# Mutating a minibinder against a Dietzia DUF3558 protein

Our target is a DUF3558 family protein from Dietzia.

Target sequence: MAAGVVLSGCASTDGGEDTSTTTSPAAAEKPGNPWDLPIEQRPALFDPCAEIPIEAIEEGVGKAVQPIESLTRHEPGTLMSCGWKSPEVHFSALSTWKAREEYLADRAFVVRDREYRKSGRTSLRLVEKGDTLGGTCLQLFFTSAGTVWLRLDSTDGLGRFKGKELVNACDALDAATESVLPFVPKGDFK

Starting binder: MKEIALDKFIKEFVKKYPKYKDKFLNGGYNPKDFDDEAYYFYQIYYQSLSSSELKEFKKFLKKQ

Predicted starting complex, target first:
Amino acid sequence: MAAGVVLSGCASTDGGEDTSTTTSPAAAEKPGNPWDLPIEQRPALFDPCAEIPIEAIEEGVGKAVQPIESLTRHEPGTLMSCGWKSPEVHFSALSTWKAREEYLADRAFVVRDREYRKSGRTSLRLVEKGDTLGGTCLQLFFTSAGTVWLRLDSTDGLGRFKGKELVNACDALDAATESVLPFVPKGDFK
Amino acid sequence: MKEIALDKFIKEFVKKYPKYKDKFLNGGYNPKDFDDEAYYFYQIYYQSLSSSELKEFKKFLKKQ
Repeated sequence: MAAGVVLSGCASTDGGEDTSTTTSPAAAEKPGNPWDLPIEQRPALFDPCAEIPIEAIEEGVGKAVQPIESLTRHEPGTLMSCGWKSPEVHFSALSTWKAREEYLADRAFVVRDREYRKSGRTSLRLVEKGDTLGGTCLQLFFTSAGTVWLRLDSTDGLGRFKGKELVNACDALDAATESVLPFVPKGDFK
Repeated sequence: MKEIALDKFIKEFVKKYPKYKDKFLNGGYNPKDFDDEAYYFYQIYYQSLSSSELKEFKKFLKKQ
């Protein structure tokens, strides 16, 4: 069957054309937008436990970090996550295929900046609804290997971080992510 | 595949965290309203479930 050969060139394959932007063949295709594929056909999710070296975490949040085992999830295709705690903060990273518009519509979050730029990356900055003291902050990157969020939680209200009084978690998150971002997959998919 | 993930979260919730039902339903949270393990589970649940999965989970919670 020459359908994929010469035919219309519509979908690269013959068959399920209405899924063509989310189309099948995994290998060898020209890089495209993975968000156009059905979830089960998308690339592997970024694995923060495997891909972010502990040294980057220590540089970001301090040397006395310990893993948070209950934040460690390895569910290929659906959820990969990792967390670390210091005396001052909890820091975590999570990968999933939950889309940008789903986060924007999720009433558990308040959008602080739709296109927050830091360290040459653009991200969605969220805080938790009802977090009046600013003890939690998230930065979401919509990458080629899933939505990756980086999250920081103050462990004792707004205590201290790296020897300075912590005014809000977003400032701490900015400082913590600088060393981590080189390991986060590229992309800013809409 | 998404149904399987939601089944796992429901199973873990019923086993470990049923007393936090109202916090999960209402979405307003304060870290001090949870013990650490429940907070980590709540954190993952809110951030990993799709909108349709969240609707199904909340529908389950309302029947409890």

All structures and binding effects here are computed, and none has been tested experimentally.

## 1. Phe9Trp and Tyr39Arg

We begin with two binder aromatics. Phe9 has no steady target contact, while Tyr39, in helix 3, hydrogen-bonds to the target's Arg151 and Asp153.

Predicted affinity decreases, so the starting design remains our incumbent, the best so far. No reliable binding arrangement emerges, and we can only suspect that losing the tyrosine's bonds matters.

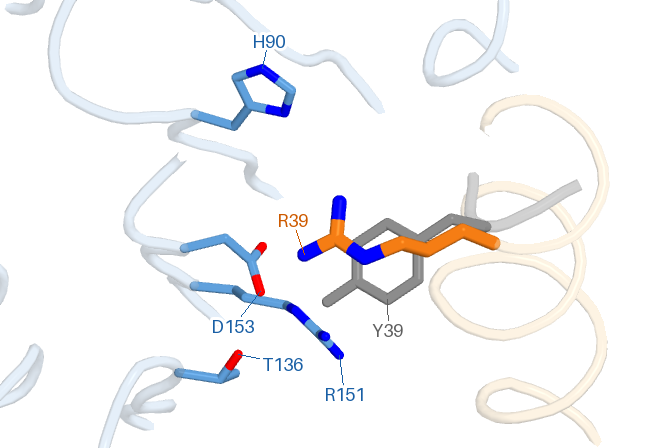
Tyr39Arg near target Arg151 and Asp153, with the old side chain gray, the new one orange and target residues blue. Each close-up shows one of several predicted models, with close polar atoms joined by dashes; some don't hold up in repeat predictions, and the text doesn't count them.

## 2. Tyr45Leu

Next comes binder Tyr45, in helix 3, which has no lasting target contact.

The mutation is expected to enhance affinity, and we keep it. Leucine makes no steady contact either, but the binder shifts, and its Gly28–Tyr29 loop gains backbone hydrogen bonds to target Glu128. The benefit is probably indirect.

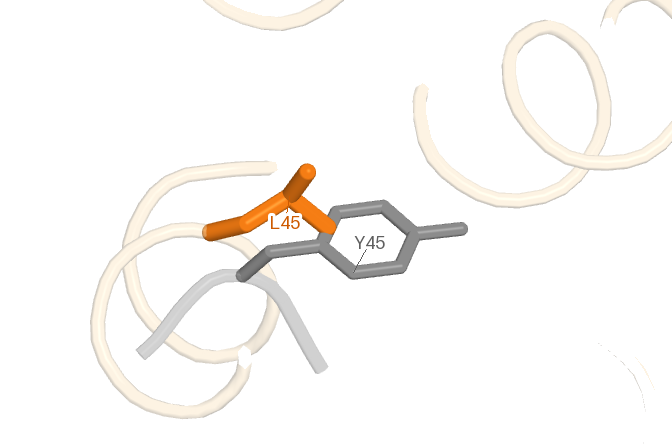
Tyr45Leu, with no target residue near enough to show.

## 3. Phe9Trp, Tyr46Arg and Gln47Ala

Binder Phe9 still lacks a partner. Tyr46 hydrogen-bonds to target Asp106 amid aromatic rings, and Gln47 touches target Leu94, Thr96 and Trp149.

Predicted affinity increases, and all three carry forward. Trp9 meets target Arg73, Arg46 forms a salt bridge with target Asp106, and Ala47 fits against target Leu94 and Trp149. Charge pairing and easier packing may both help, but we cannot apportion credit.

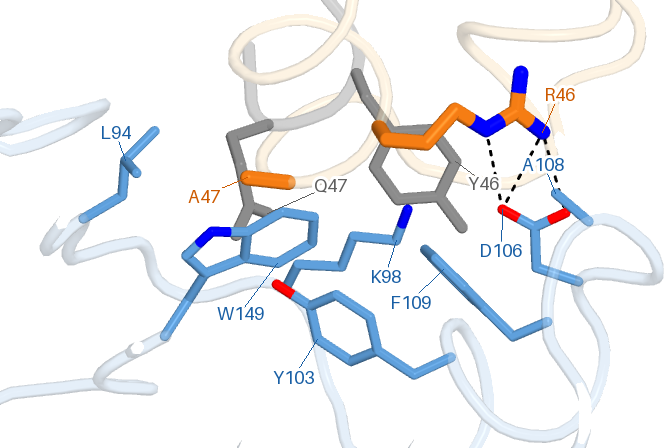
Tyr46Arg and Gln47Ala among target Leu94, Asp106, Phe109 and Trp149.

## 4. Tyr42Phe and Ala47Asp

In binder helix 3, Tyr42 hydrogen-bonds to target Glu128, and Ala47 rests against target Leu94 and Trp149.

Here predicted affinity decreases sharply. Asp47 pairs with target Arg151, but both Phe42 and the binder's loop let go of Glu128. The missing hydroxyl, a charge in hydrophobic surroundings, or both could be responsible.

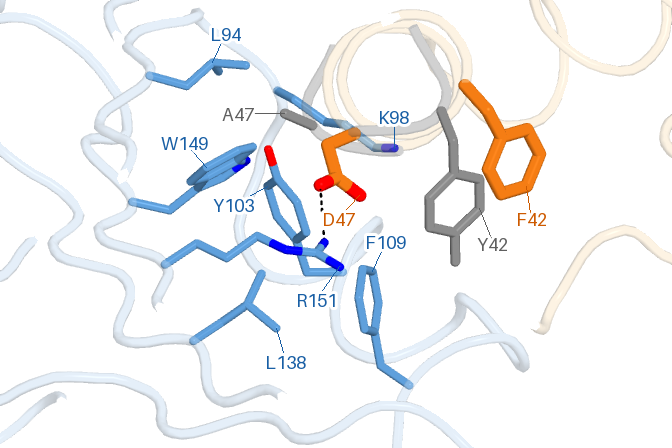
Ala47Asp and Tyr42Phe, with target Leu94, Trp149 and Arg151.

## 5. Pro31Thr and Leu49Val

Now take two binder loop residues. Pro31 touches target Asp153, and Leu49's backbone bonds to target Lys98.

This pair is expected to reduce affinity. Both contacts survive, so they don't explain the result.

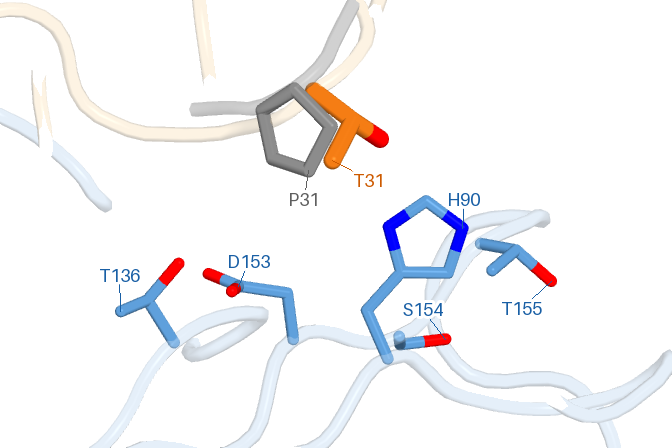
Pro31Thr beside target His90, Asp153 and Thr155.

## 6. Ile44Leu and Leu49Phe

Binder Ile44 lies against target Leu71 and Arg73, while Leu49 offers only its backbone bond.

Predicted affinity decreases. Leu44 adds target Leu79 and Phe49 reaches target Thr78, yet the binder's Gly28–Tyr29 loop loses its bonds to target Glu128 and Gly130. Perhaps the new packing comes at the loop's expense.

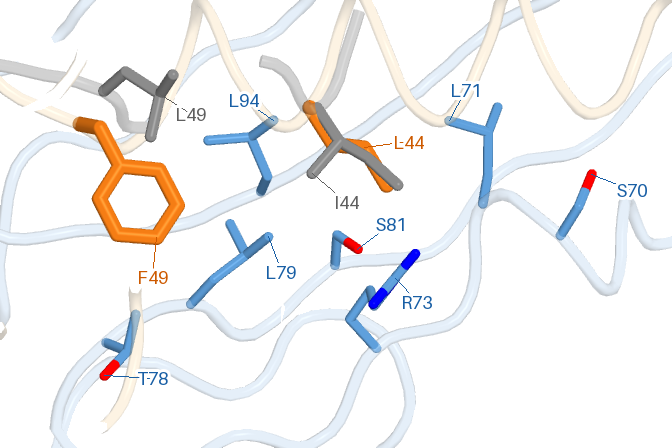
Ile44Leu and Leu49Phe near target Leu71, Arg73, Thr78 and Leu79.

## 7. Tyr39Asn, Gln43Lys and Ser48Asp

Along binder helix 3, Tyr39 bonds to target Arg151 and Asp153, Gln43 bonds to target Ser92, and Ser48 touches target Leu79.

We get a large decrease in predicted affinity. The binder shifts, Asn39 disengages, and Asp48 puts a charge against Leu79. Lys43 pairs with target Asp153 but sits close to positive Arg151. Lost bonds and poorly placed charges probably combine.

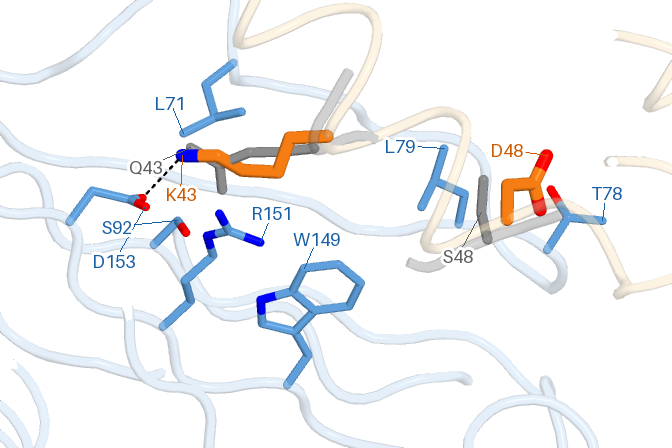
Gln43Lys and Ser48Asp, with target Leu79, Ser92, Arg151 and Asp153.

## 8. Gly28Lys and Tyr40Leu

Binder Gly28 bonds through its backbone to target Glu128 and Gly130. Tyr40 covers target Ile68, Leu71 and His90.

These mutations are expected to reduce affinity greatly. The binder moves, Lys28 loses contact, and Leu40 misses Ile68. The loop may need glycine's flexibility, and the patch a broad ring.

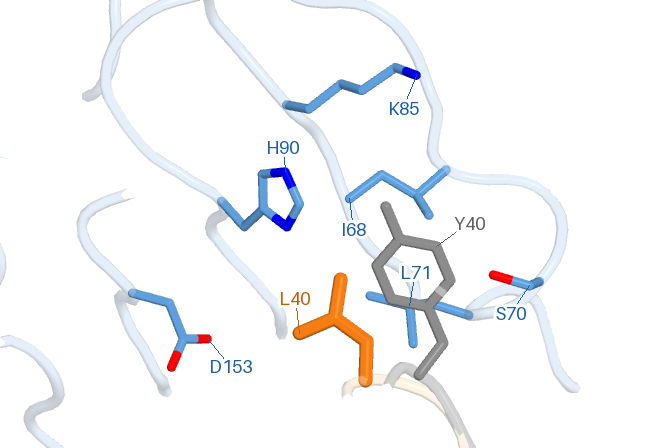
Tyr40Leu near target Ile68, Leu71 and His90.

## 9. Asn30Gln and Ala47Tyr

In the binder's loop, Asn30 touches target Asp131 and bonds to Thr136. Ala47 sits against target Leu94 and Trp149.

Predicted affinity decreases steeply. Gln30 loses the Thr136 bond. Tyr47 bonds to target Glu128 and Arg151, while binder Tyr42 loses Glu128, suggesting that the bulky newcomer displaces a more useful interaction.

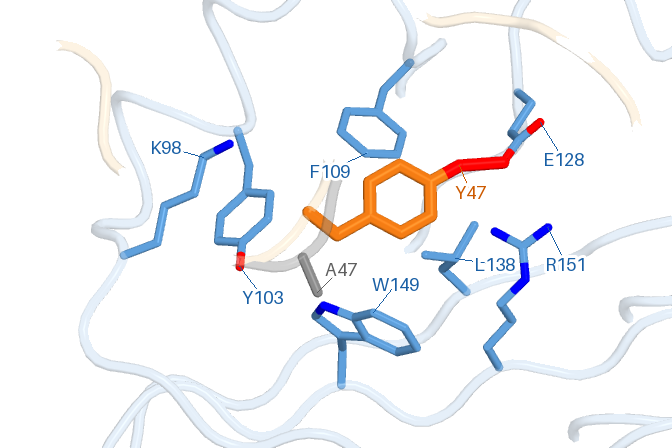
Ala47Tyr among target Phe109, Glu128, Trp149 and Arg151.

## 10. Glu37Asp, Gln43Glu and Leu49Phe

These three binder positions hydrogen-bond to target Ser70, Ser92 and Lys98, respectively.

Predicted affinity is essentially unchanged, and the incumbent stays. All three bonds persist, and Glu43 adds one to target Trp149 while nearing negative Asp153. The binder shifts, trading its Gly28–Tyr29 bonds for salt bridges to target Arg73 and Glu75. Gains and losses may cancel.

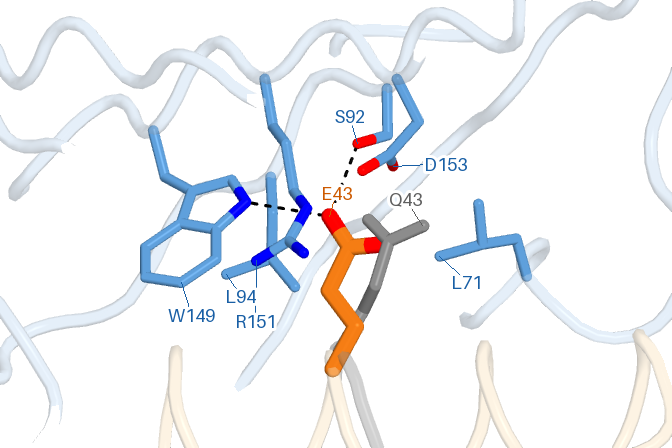
Gln43Glu beside target Ser92, Trp149 and Asp153.

## 11. Tyr40Leu and Leu49Met

Recall that binder Tyr40 spans target Ile68, Leu71 and His90, while Leu49's backbone holds target Lys98.

This step decreases predicted affinity. Met49 keeps its bond, but Leu40 loses His90. Leucine again reaches only part of the patch, which may explain the cost.

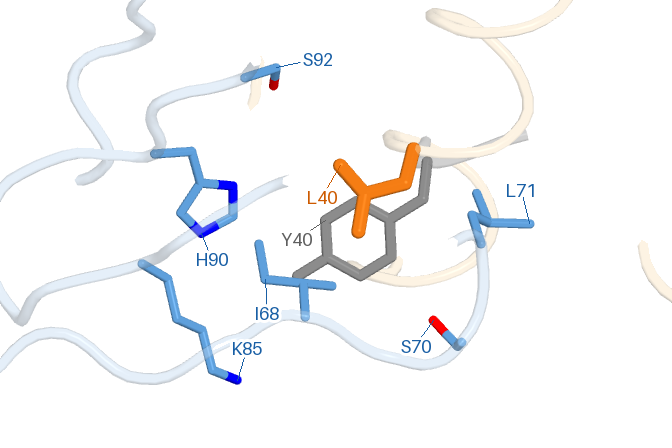
Tyr40Leu, with target Ile68, Leu71, Lys85 and His90.

## 12. Asn30Lys, Pro31His and Leu49Arg

Back in the binder's loops, Asn30 contacts target Asp131 and Thr136, Pro31 meets target Asp153, and Leu49 holds target Lys98.

The combination is expected to reduce affinity. Arg49 gains a salt bridge with target Glu75, but Lys30 loses Thr136 and His31 merely grazes target His90. The binder's Gly28–Tyr29 bonds also go, suggesting a disturbed loop.

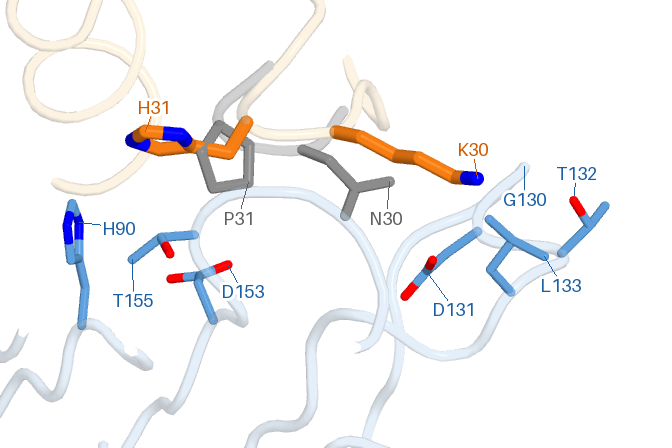
Asn30Lys and Pro31His near target His90, Asp131 and Asp153.

## 13. Glu3Lys and Pro31Lys

Glu3, near the binder's N-terminus, has no regular partner, and Pro31 leans on target Asp153.

Predicted affinity increases, giving us a new incumbent. Lys3 only brushes target Thr78, while Lys31 extends across target His90, Asp153 and Thr155. Binder Lys8 and Glu12 regain salt bridges with target Glu75 and Arg73. A long, positive side chain plausibly suits acidic Asp153, though neither mutation is tested alone.

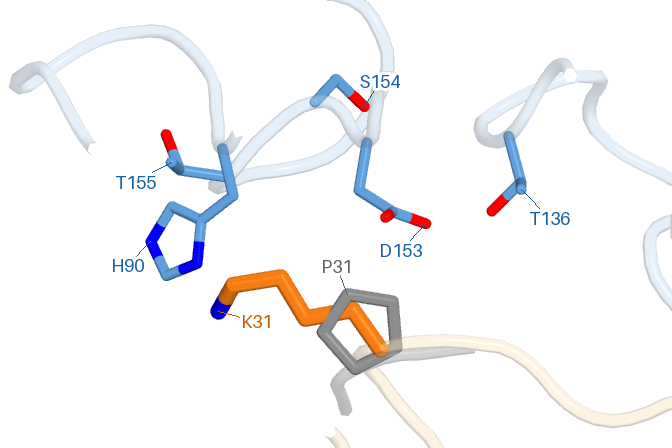
Pro31Lys beside target His90, Asp153 and Thr155.

## 14. Phe41Arg

What about binder Phe41, in helix 3, which only skims target Arg73?

Predicted affinity holds about level, so we keep phenylalanine. Arg41 finds no steady partner. The binder's Lys8 and Glu12 salt bridges disappear, perhaps offset by new backbone bonds to target Arg151 and Asp153.

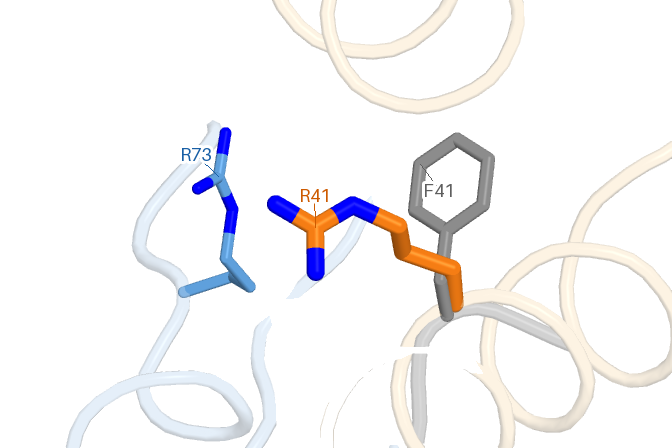
Phe41Arg near target Arg73.

## 15. Ala5Leu, Ser48Pro and Leu49Met

Binder Ala5 has no stable target contact. Ser48 ends helix 3 against target Leu79, and Leu49 bonds to target Lys98.

The result is a large decrease in predicted affinity. Leu5 and Pro48 both reach target Thr78, and Met49 keeps its bond, but the binder shifts and loses its Gly28–Tyr29 bonds. Proline may distort the helix end.

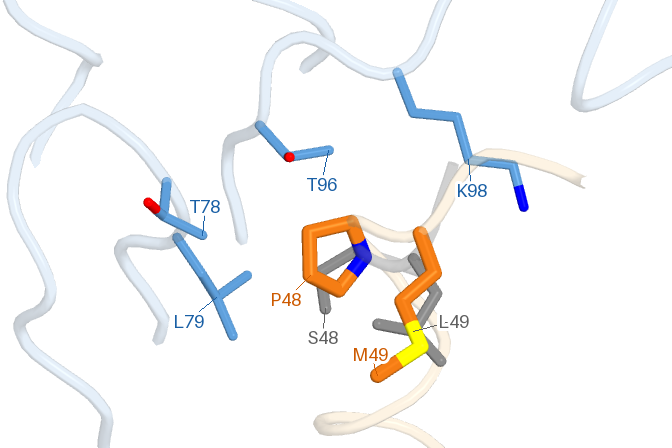
Ser48Pro and Leu49Met near target Thr78, Leu79 and Lys98.

## 16. Tyr42Phe

This mutation removes just the hydroxyl through which binder Tyr42 bonds to target Glu128.

It is expected to reduce affinity greatly. Phe42 loses contact, and the binder's loop releases target Glu128 and Gly130. That hydroxyl probably supports the whole network, and its loss could suffice to explain step 4.

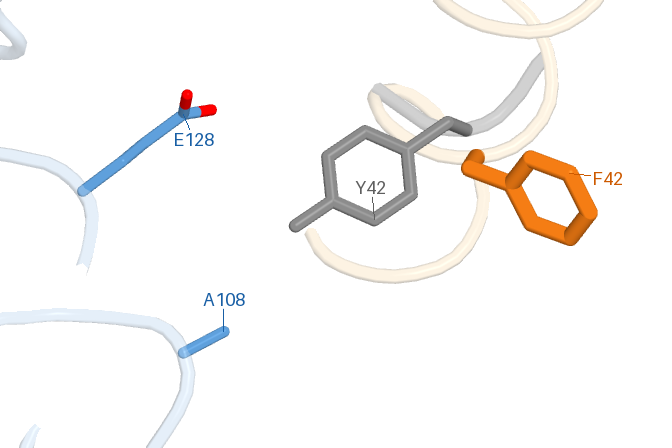
Tyr42Phe beside target Ala108 and Glu128.

## What this target wants

Our best design comes from step 13 and carries Glu3Lys, Phe9Trp, Pro31Lys, Tyr45Leu, Tyr46Arg and Gln47Ala. Its interface is confidently modeled, and its predicted affinity is far above the starting design's.

Final binder: MKKIALDKWIKEFVKKYPKYKDKFLNGGYNKKDFDDEAYYFYQILRASLSSSELKEFKKFLKKQ

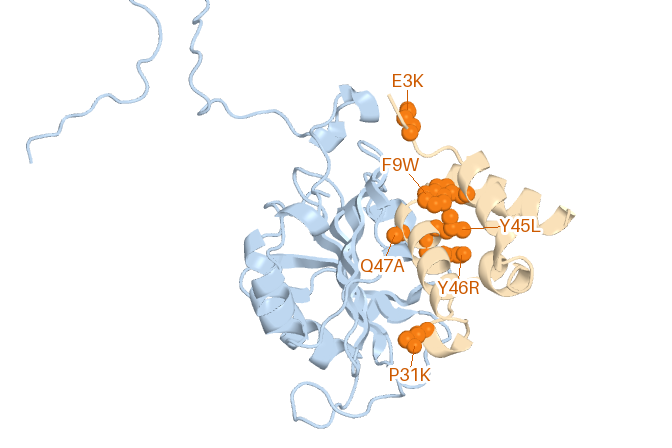
The final complex, with the target pale blue, the binder pale orange and mutated side chains as orange spheres.

The predictions favor an interface built on binder helix 3, most clearly Tyr42 with its hydroxyl on target Glu128. Leucine is preferred to tyrosine at binder position 45, apparently indirectly.

The remaining preferences come from combined mutations and are less certain. They favor Tyr39 bonding to target Arg151 and Asp153, a broad ring at 40 over target Ile68, Leu71 and His90, and a hydrogen-bond partner at 43 for target Ser92. They also favor isoleucine at binder position 44, a small residue at 47, glycine at 28, and long positive side chains at 31 and 46, facing target Asp153 and Asp106.

The models argue against lysine at binder position 43, proline at 48, and bulk or negative charge at 47. Be wary, too, of extra contacts that cost the binder's loop its hold on target Glu128 and Gly130: that trade never increases predicted affinity here.